Interviewer: The target is PhoU, a phosphate transport accessory protein from Bacillota: MVSLNQLDQLMMELEQMGGEVKKAVRRSIDALVEKNSEIALEIINQDDLIDNHLIVIEDLITRFIAAKNPQGKELRSSLSVFKLARDLERVADYGTNIAEITLELKNQEYIKPLIHIPQLASLALNMLDVALRAFLDGNADLAEAVCRKDEEADNICDSIYKELTTNLTAQEDPNWVKQIIRLNMVARYLERIADHATNIGEETILLYTGKRVKY

The starting minibinder has 68 residues: MTELEKELEEVLGPEKFKAFMEVYNEIVKKLEESDDDDDDEADNLAYSFRYLARAVADLLRERRAAQQ

Co-folded model of the target and the binder:
């Protein structure tokens, strides 16, 4: 029988949480693009499932401390898992916010097809996935590579903002203003998801190398 | 009204500016009614509003400069 130590259980729970968060965000963007209110509602209603992972991780850490009184690296690793779980919970909140915007825009055609928003979403989700893998594997070089992708995310965000500004000034009917502001918020949420992936990378570098960096 | 808001109204005209501010204020009201600690969401809203307003104002300045 293979026995998992309590730190391995924490890492497995974090990995499961990361998978669910990534899925929720990807579905929220697909629902936005497809104007799929049913999927958007599912995402909003299932946010509690993701929050349960944070509760489980807190319980596992509490039981780990009580049973083992961990010191040094083991304590720092368990605290890092909690920090990453908080980052993932924030990412899930942004996914829910995007799903809510889908519901708010469901009855209005998009001024133009969404191109850069899905592009930014793909980058942010890749950054998150690779950042989480880097943490689970203790790969500081991979974590640094993720952090350096923040500039590419910023460039795509800038393209989205320029497109929305052009539409805001070009359209005569004030009814388009709601869509434009809401899509601006989506871009901001995706930028924040990329920021959280960078935070995960920075925590990985700190835990594994002892160097505190900010990108 | 801030200088940036005055520039935004100039570029958009009064009807679009009114719609813009109504959506902004709607979001602010939802945040104020939340019992959640949403300092991060308030910052996201403020950032998004200022960025869009500034980008619109910059477009106006570029168009005026190009009329030479």
């Amino acid at each position: 029988m293979v026995s998992l130590n309590q730190l391995d259980q924490l890492m497995m729970e974090l990995e499961q949480m990361g998978g669910e968060v990534k899925k929720a965000v990807r579905r929220s963007i697909d629902a936005l693009v497809e104007k799929n209110s049913e999927i958007a509602l599912e995402i909003i209603n299932q946010d509690d499932l993701i929050d349960n992972h944070l509760i489980v991780i807190e319980d596992l850490i509490t039981r780990f401390i009580a049973a083992k009184n961990p010191q040094g690296k083991e304590l720092r690793s368990s605290l890092s898992v909690f920090k990453l779980a908080r980052d993932l919970e924030r990412v899930a909140d942004y996914g829910t916010n995007i799903a809510e915007i889908t519901l708010e825009l469901k009855n209005q055609e998009y001024i133009k097809p969404l191109i850069h928003i899905p592009q930014l979403a793909s980058l942010a989700l890749n950054m998150l996935d690779v950042a989480l893998r880097a943490f689970l594997d203790g790969n500081a070089d991979l974590a640094e590579a993720v952090c350096r992708k923040d500039e590419e995310a910023d460039n795509i965000c800038d393209s989205i903002y320029k497109e929305l500004t052009t539409n805001l000034t070009a359209q005569e009917d004030p009814n388009w203003v709601k869509q434009i502001i809401r899509l601006n918020m989506v871009a901001r949420y995706l930028e924040r998801i990329a920021d959280h992936a960078t935070n995960i990378g920075e925590e990985t570098i700190l835990l594994y190398t002892g160097k505190r960096v900010k990108y | 009204m801030t200088e940036l808001e005055k520039e935004l109204e100039e570029v958009l005209g009064p009807e679009k500016f009114k719609a813009f501010m109504e959506v902004y204020n709607e979001i602010v009201k939802k945040l104020e009614e939340s019992d959640d600690d949403d300092d991060d969401e308030a910052d996201n809203l403020a950032y998004s509003f200022r960025y869009l307003a500034r980008a619109v104002a910059d477009l106006l300045r570029e168009r005026r400069a190009a009329q030479q």

Where does it sit?

Designer: On a mostly helical surface. Binder helices 2 and 3 cover a largely nonpolar stretch including target L168, V177 and I181, and helix 3 extends to target Y94, R188 and R192. All structures and effects here come from computational predictions of the interface, not measurements.

Interviewer: Binder L12 rests on target L168, A19 on P174 and V177, Y47 on Y161 and R188, and L52 on T165 and L168. What is expected of L12V+A19M+Y47A+L52Q?

Designer: Binding is likely impaired, so the starting design remains the current lead. No reliable pose emerges. Trimming two side chains and making a leucine polar may erode the packing, but no single substitution can be blamed.

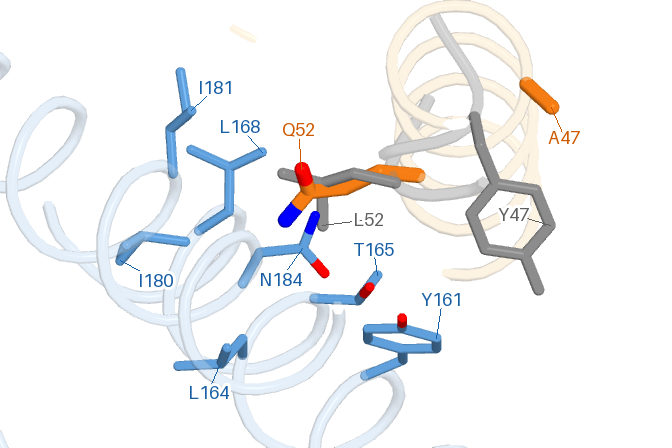
Binder L52Q and Y47A near target Y161, T165 and L168, with old side chains gray, new ones orange and target residues blue. Here and below, any dashes link polar atoms that lie close in one sampled model; a bond that most other predictions lack is treated as absent in the text.

Interviewer: F20, in binder helix 2, lies against target V177 and I181. Suppose F20M were introduced?

Designer: Binding would likely improve, and this becomes the current lead. Methionine keeps only the I181 contact, but binder A19 and E22 now reach target K178. Perhaps a flexible chain lets the helix settle better than a rigid ring does.

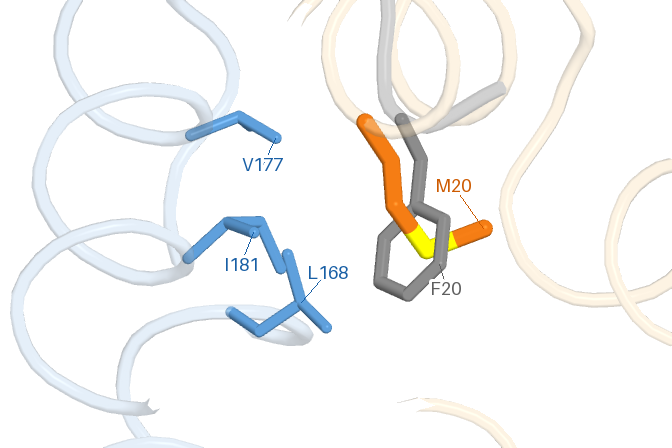
Binder F20M beside target L168, V177 and I181.

Interviewer: Binder Y47 sits against target Y161 and R188. With Y47F, would the complex be more or less stable?

Designer: About equally stable in the prediction, so the current lead stands. Phenylalanine keeps both contacts, suggesting the hydroxyl adds little.

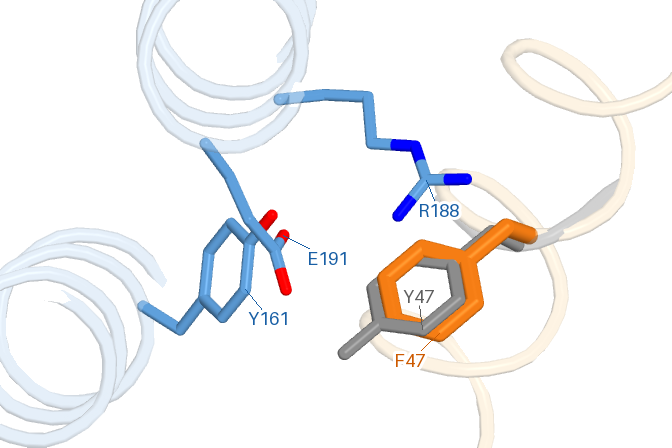
Binder Y47F with target Y161, R188 and E191.

Interviewer: Binder K16 hydrogen-bonds to the backbone of target L168, T169 and Q171, and touches E172 and V177. Would ordering K16L give me a better binder?

Designer: No, a worse one is predicted, with no dependable pose. Lysine's amino group probably caps the end of that target helix, which leucine cannot do.

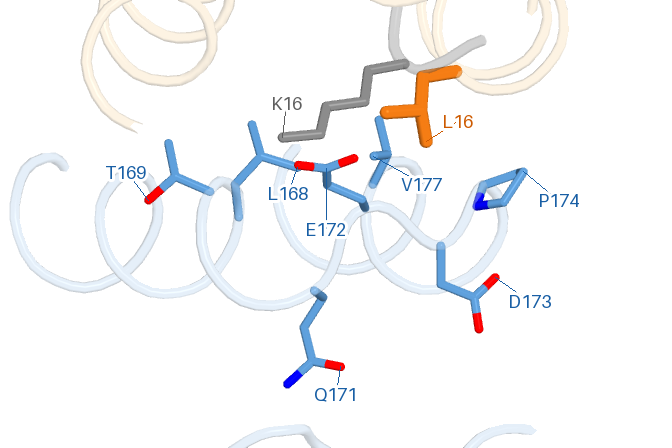
Binder K16L near target L168, T169, Q171 and V177.

Interviewer: E22, in binder helix 2, forms a salt bridge with target K178. Is E22D something I'd regret?

Designer: Not really; predicted binding is about unchanged, and E22 stays. The shorter aspartate only grazes K178, so that bridge seems to contribute little.

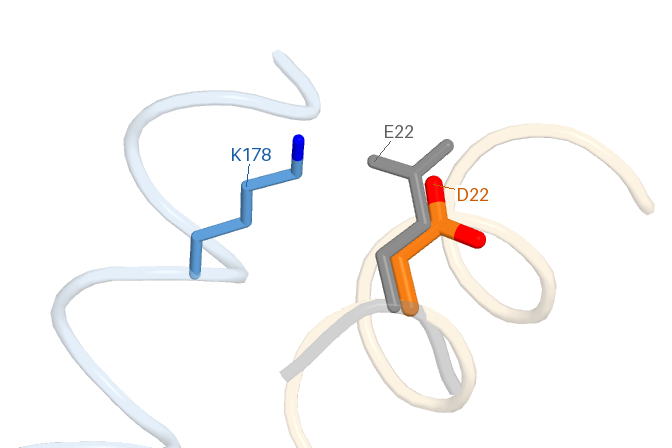
Binder E22D next to target K178.

Interviewer: Y51, in binder helix 3, leans on target Y161. What is the forecast for Y51L?

Designer: Likely weaker binding than the current lead. The model finds no convincing placement, possibly because leucine cannot replace the broad contact between aromatic rings.

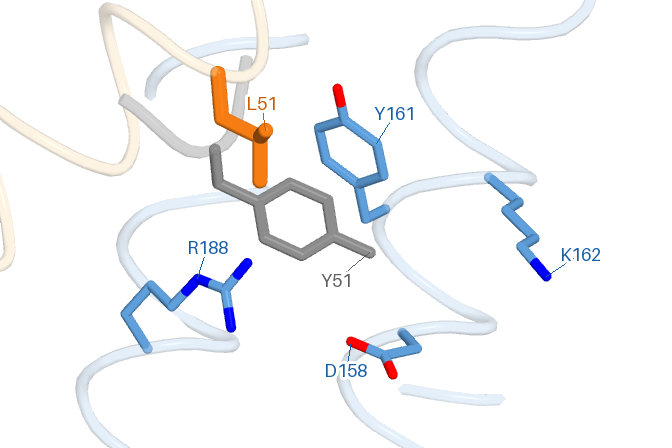
Binder Y51L among target D158, Y161, K162 and R188.

Interviewer: Back to binder Y47, against target Y161 and R188. What would Y47D do?

Designer: Binding would probably weaken. Aspartate holds no lasting target contact, despite the nearby arginine. Since phenylalanine is tolerated, the position seems to need a ring's reach and surface more than an opposite charge.

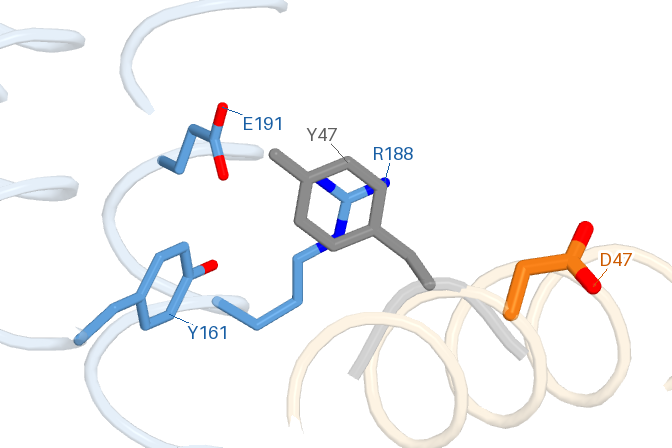
Binder Y47D with target Y161, R188 and E191.

Interviewer: K30, in binder helix 2, makes salt bridges with target E100 and E104. How stable would the complex be with K30Y?

Designer: Less stable, by prediction, and the pose is uncertain. Tyrosine removes the positive charge that presumably suits this acidic patch.

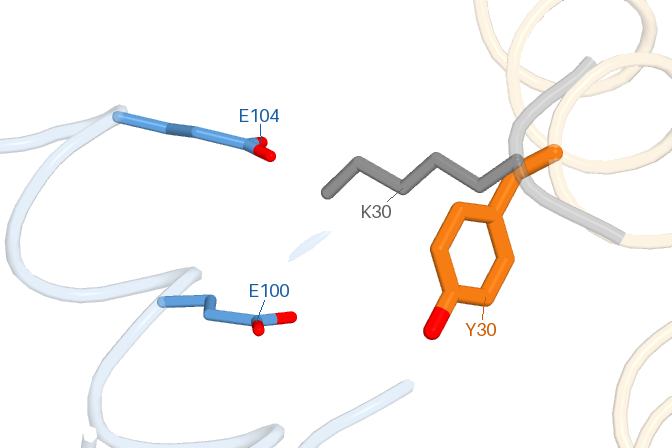
Binder K30Y facing target E100 and E104.

Interviewer: Binder V23 contacts target K178, I181 and R182, while I27 brushes M185. Binder E41 hydrogen-bonds to target Y189, and Y47 still meets Y161 and R188. Would V23Q+I27L+E41Q+Y47F make a better binder?

Designer: Yes, the prediction is better, and all four enter the current lead. Q23 keeps its packing on target K178 and I181 and hydrogen-bonds to R182, which L27 also rests against. Q41 only skims target Y94, N97 and Y189, while F47 retains the tyrosine's contacts. Engaging R182 may help, but the credit belongs to the set.

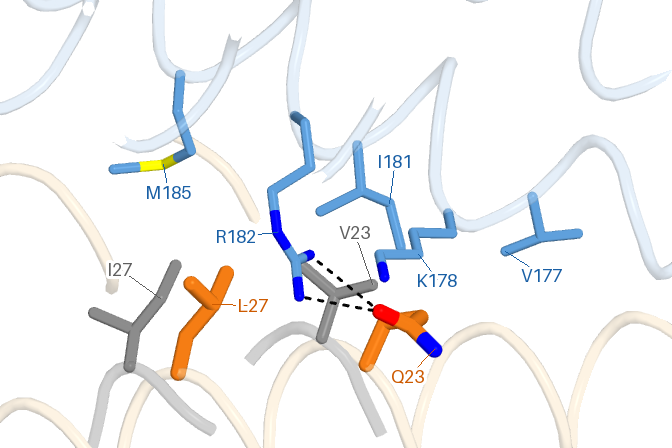
Binder V23Q and I27L near target K178, I181, R182 and M185.

Interviewer: N44, in binder helix 3, hydrogen-bonds to target Y94 and R188. Would I regret N44Q?

Designer: Probably; predicted binding gets far worse. Glutamine still bonds to target R188 and lies against R192, but the Y94 bond disappears, and binder F47 loses target Y161. One extra methylene seems too much for this closely fitted polar site.

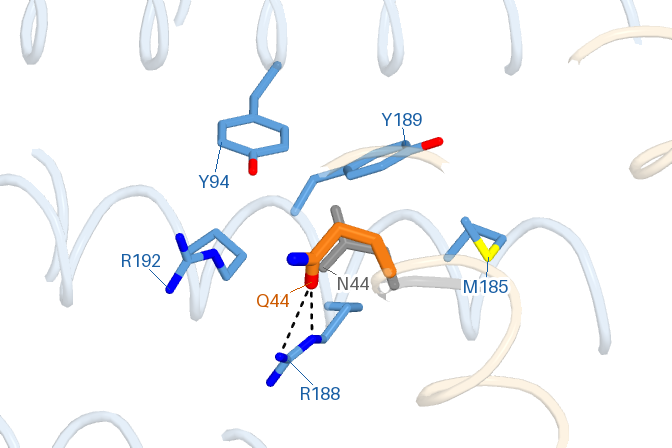
Binder N44Q among target Y94, R188 and R192.

Interviewer: Binder Q41 lightly touches target Y94, N97 and Y189. What is expected of Q41T?

Designer: Binding is likely impaired. Threonine makes no persistent contact. Binder D40 gains bonds to target Y94 and R192, but F47 loses target Y161 and S48 loses its hydrogen bond to target N184. A short, branched side chain may seat helix 3 differently.

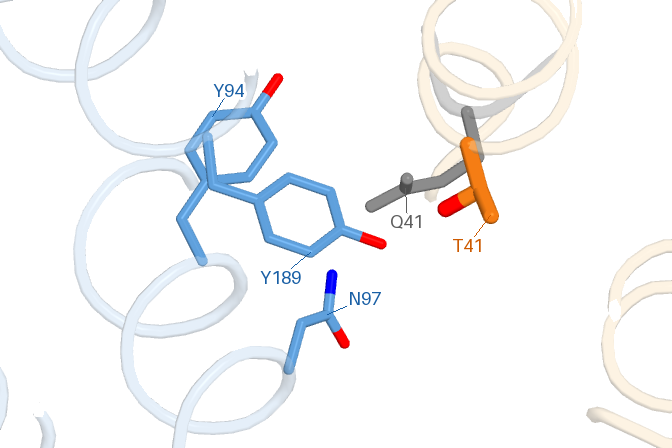
Binder Q41T near target Y94, N97 and Y189.

Interviewer: D40, in binder helix 3, only just reaches target R90, Y94 and R192. Suppose it became glutamate, D40E?

Designer: Binding would likely improve, making this the current lead. E40 lies against all three, forms a salt bridge with R90, and hydrogen-bonds to Y94 and target H196. Binder Q41 now bonds to target N97, and binder D43 pairs with target R188 and R192. The added length apparently delivers the charge into this basic patch, outweighing lost contacts at binder S48 and L52.

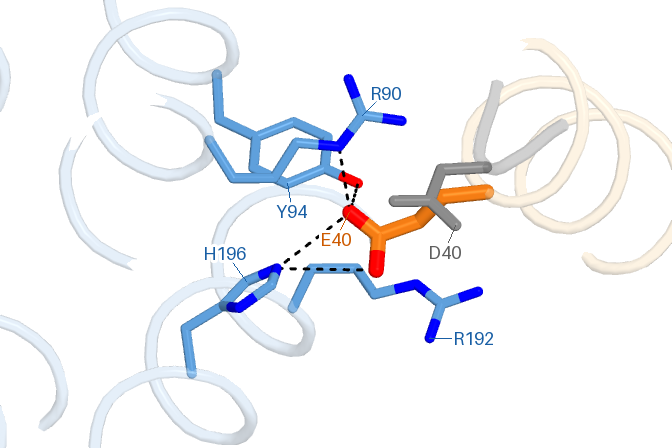
Binder D40E with target R90, Y94, R192 and H196.

Interviewer: In this lead, binder Y51 still rests on target Y161. Would Y51L leave the complex more or less stable here?

Designer: Much less stable, the model predicts. Leucine touches target Y161, I181 and N184, but the pose shifts. Binder L12 leaves target L168, K16 loses its backbone bonds to L168 and T169, and binder R50 approaches the like-charged target R188. Both leucine variants suggest that the tyrosine helps hold the binder in register.

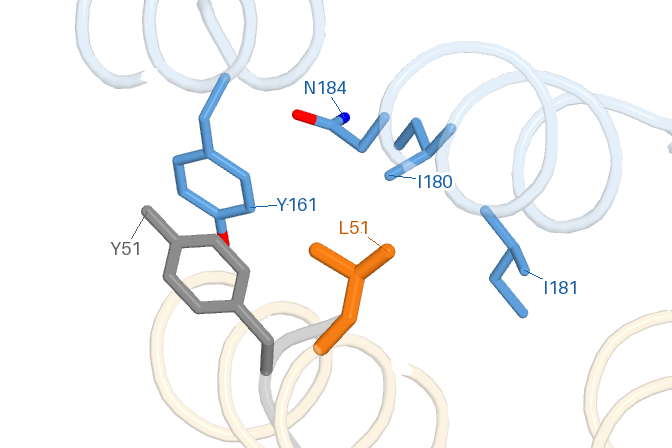
Binder Y51L near target Y161, I181 and N184, with the old binder laid onto the new pose.

Interviewer: E7, in binder helix 1, has no regular target contact. Would ordering E7Q get me a better binder?

Designer: No, an equivalent one is expected, so E7 stays. Glutamine also remains clear of the target, which probably explains why the charge matters little.

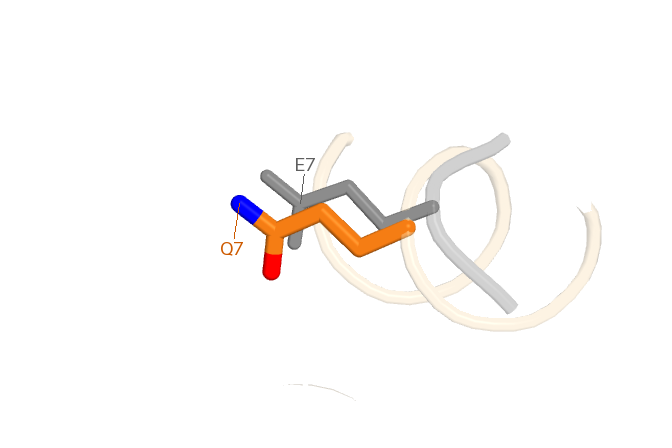
Binder E7Q, with no target residue close enough to draw.

Interviewer: D35, in a binder loop, has no sustained target contact either. Would I regret D35A?

Designer: Not really; computed binding is about the same, and the current lead is kept. Alanine makes no steady contact, consistent with a position outside the interface.

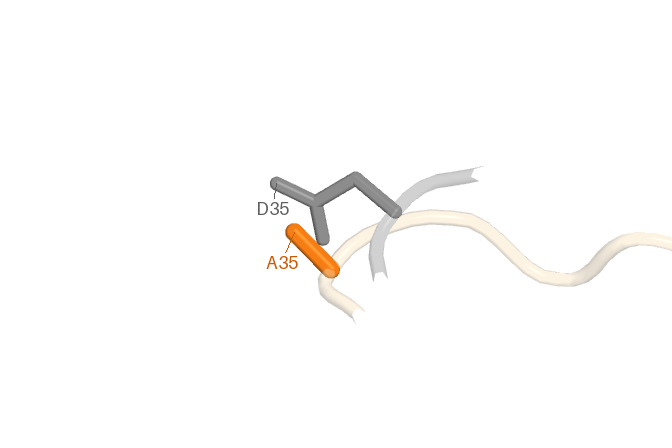
Binder D35A, with no target residue near enough to show.

Interviewer: Which design is best overall?

Designer: The one carrying F20M+V23Q+I27L+D40E+E41Q+Y47F. It is predicted to bind far better than the start, with a confidently modelled interface.

Its sequence is: MTELEKELEEVLGPEKFKAMMEQYNELVKKLEESDDDDDEQADNLAFSFRYLARAVADLLRERRAAQQ

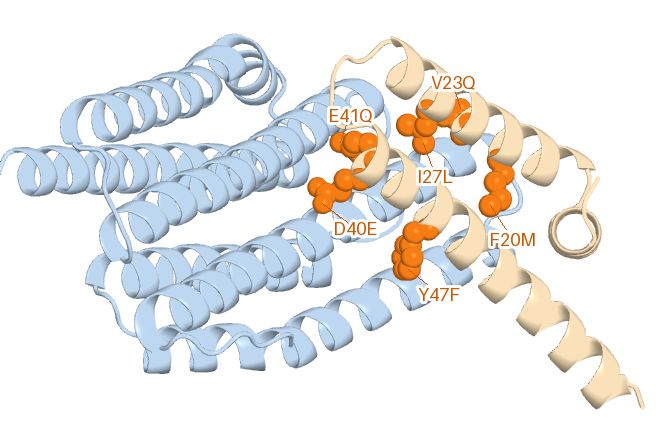
The final complex, with the target pale blue, the binder pale orange and side chains that differ from the start as orange spheres.

Interviewer: So what does this target want from a binder?

Designer: The predictions favor an aromatic center with polar anchors on either side. Binder F47 and Y51 supply rings against target Y161, with tyrosine serving about equally well at 47. Flexible, nonpolar M20 covers target I181. On one side, binder K16 bonds to the backbone at the end of a target helix. On the other, binder K30 pairs with target E104, while E40 and D43 meet the target's arginines R90, R188 and R192.

Length matters in that polar region: the models prefer glutamate to aspartate at binder 40, glutamine to threonine at 41, and asparagine to glutamine at 44. Binder Q23 and L27 engage target R182, though they are supported only as part of a group. The predictions argue against trading either lysine for a hydrophobic residue, lengthening N44, or replacing the rings at 47 and 51 with smaller side chains.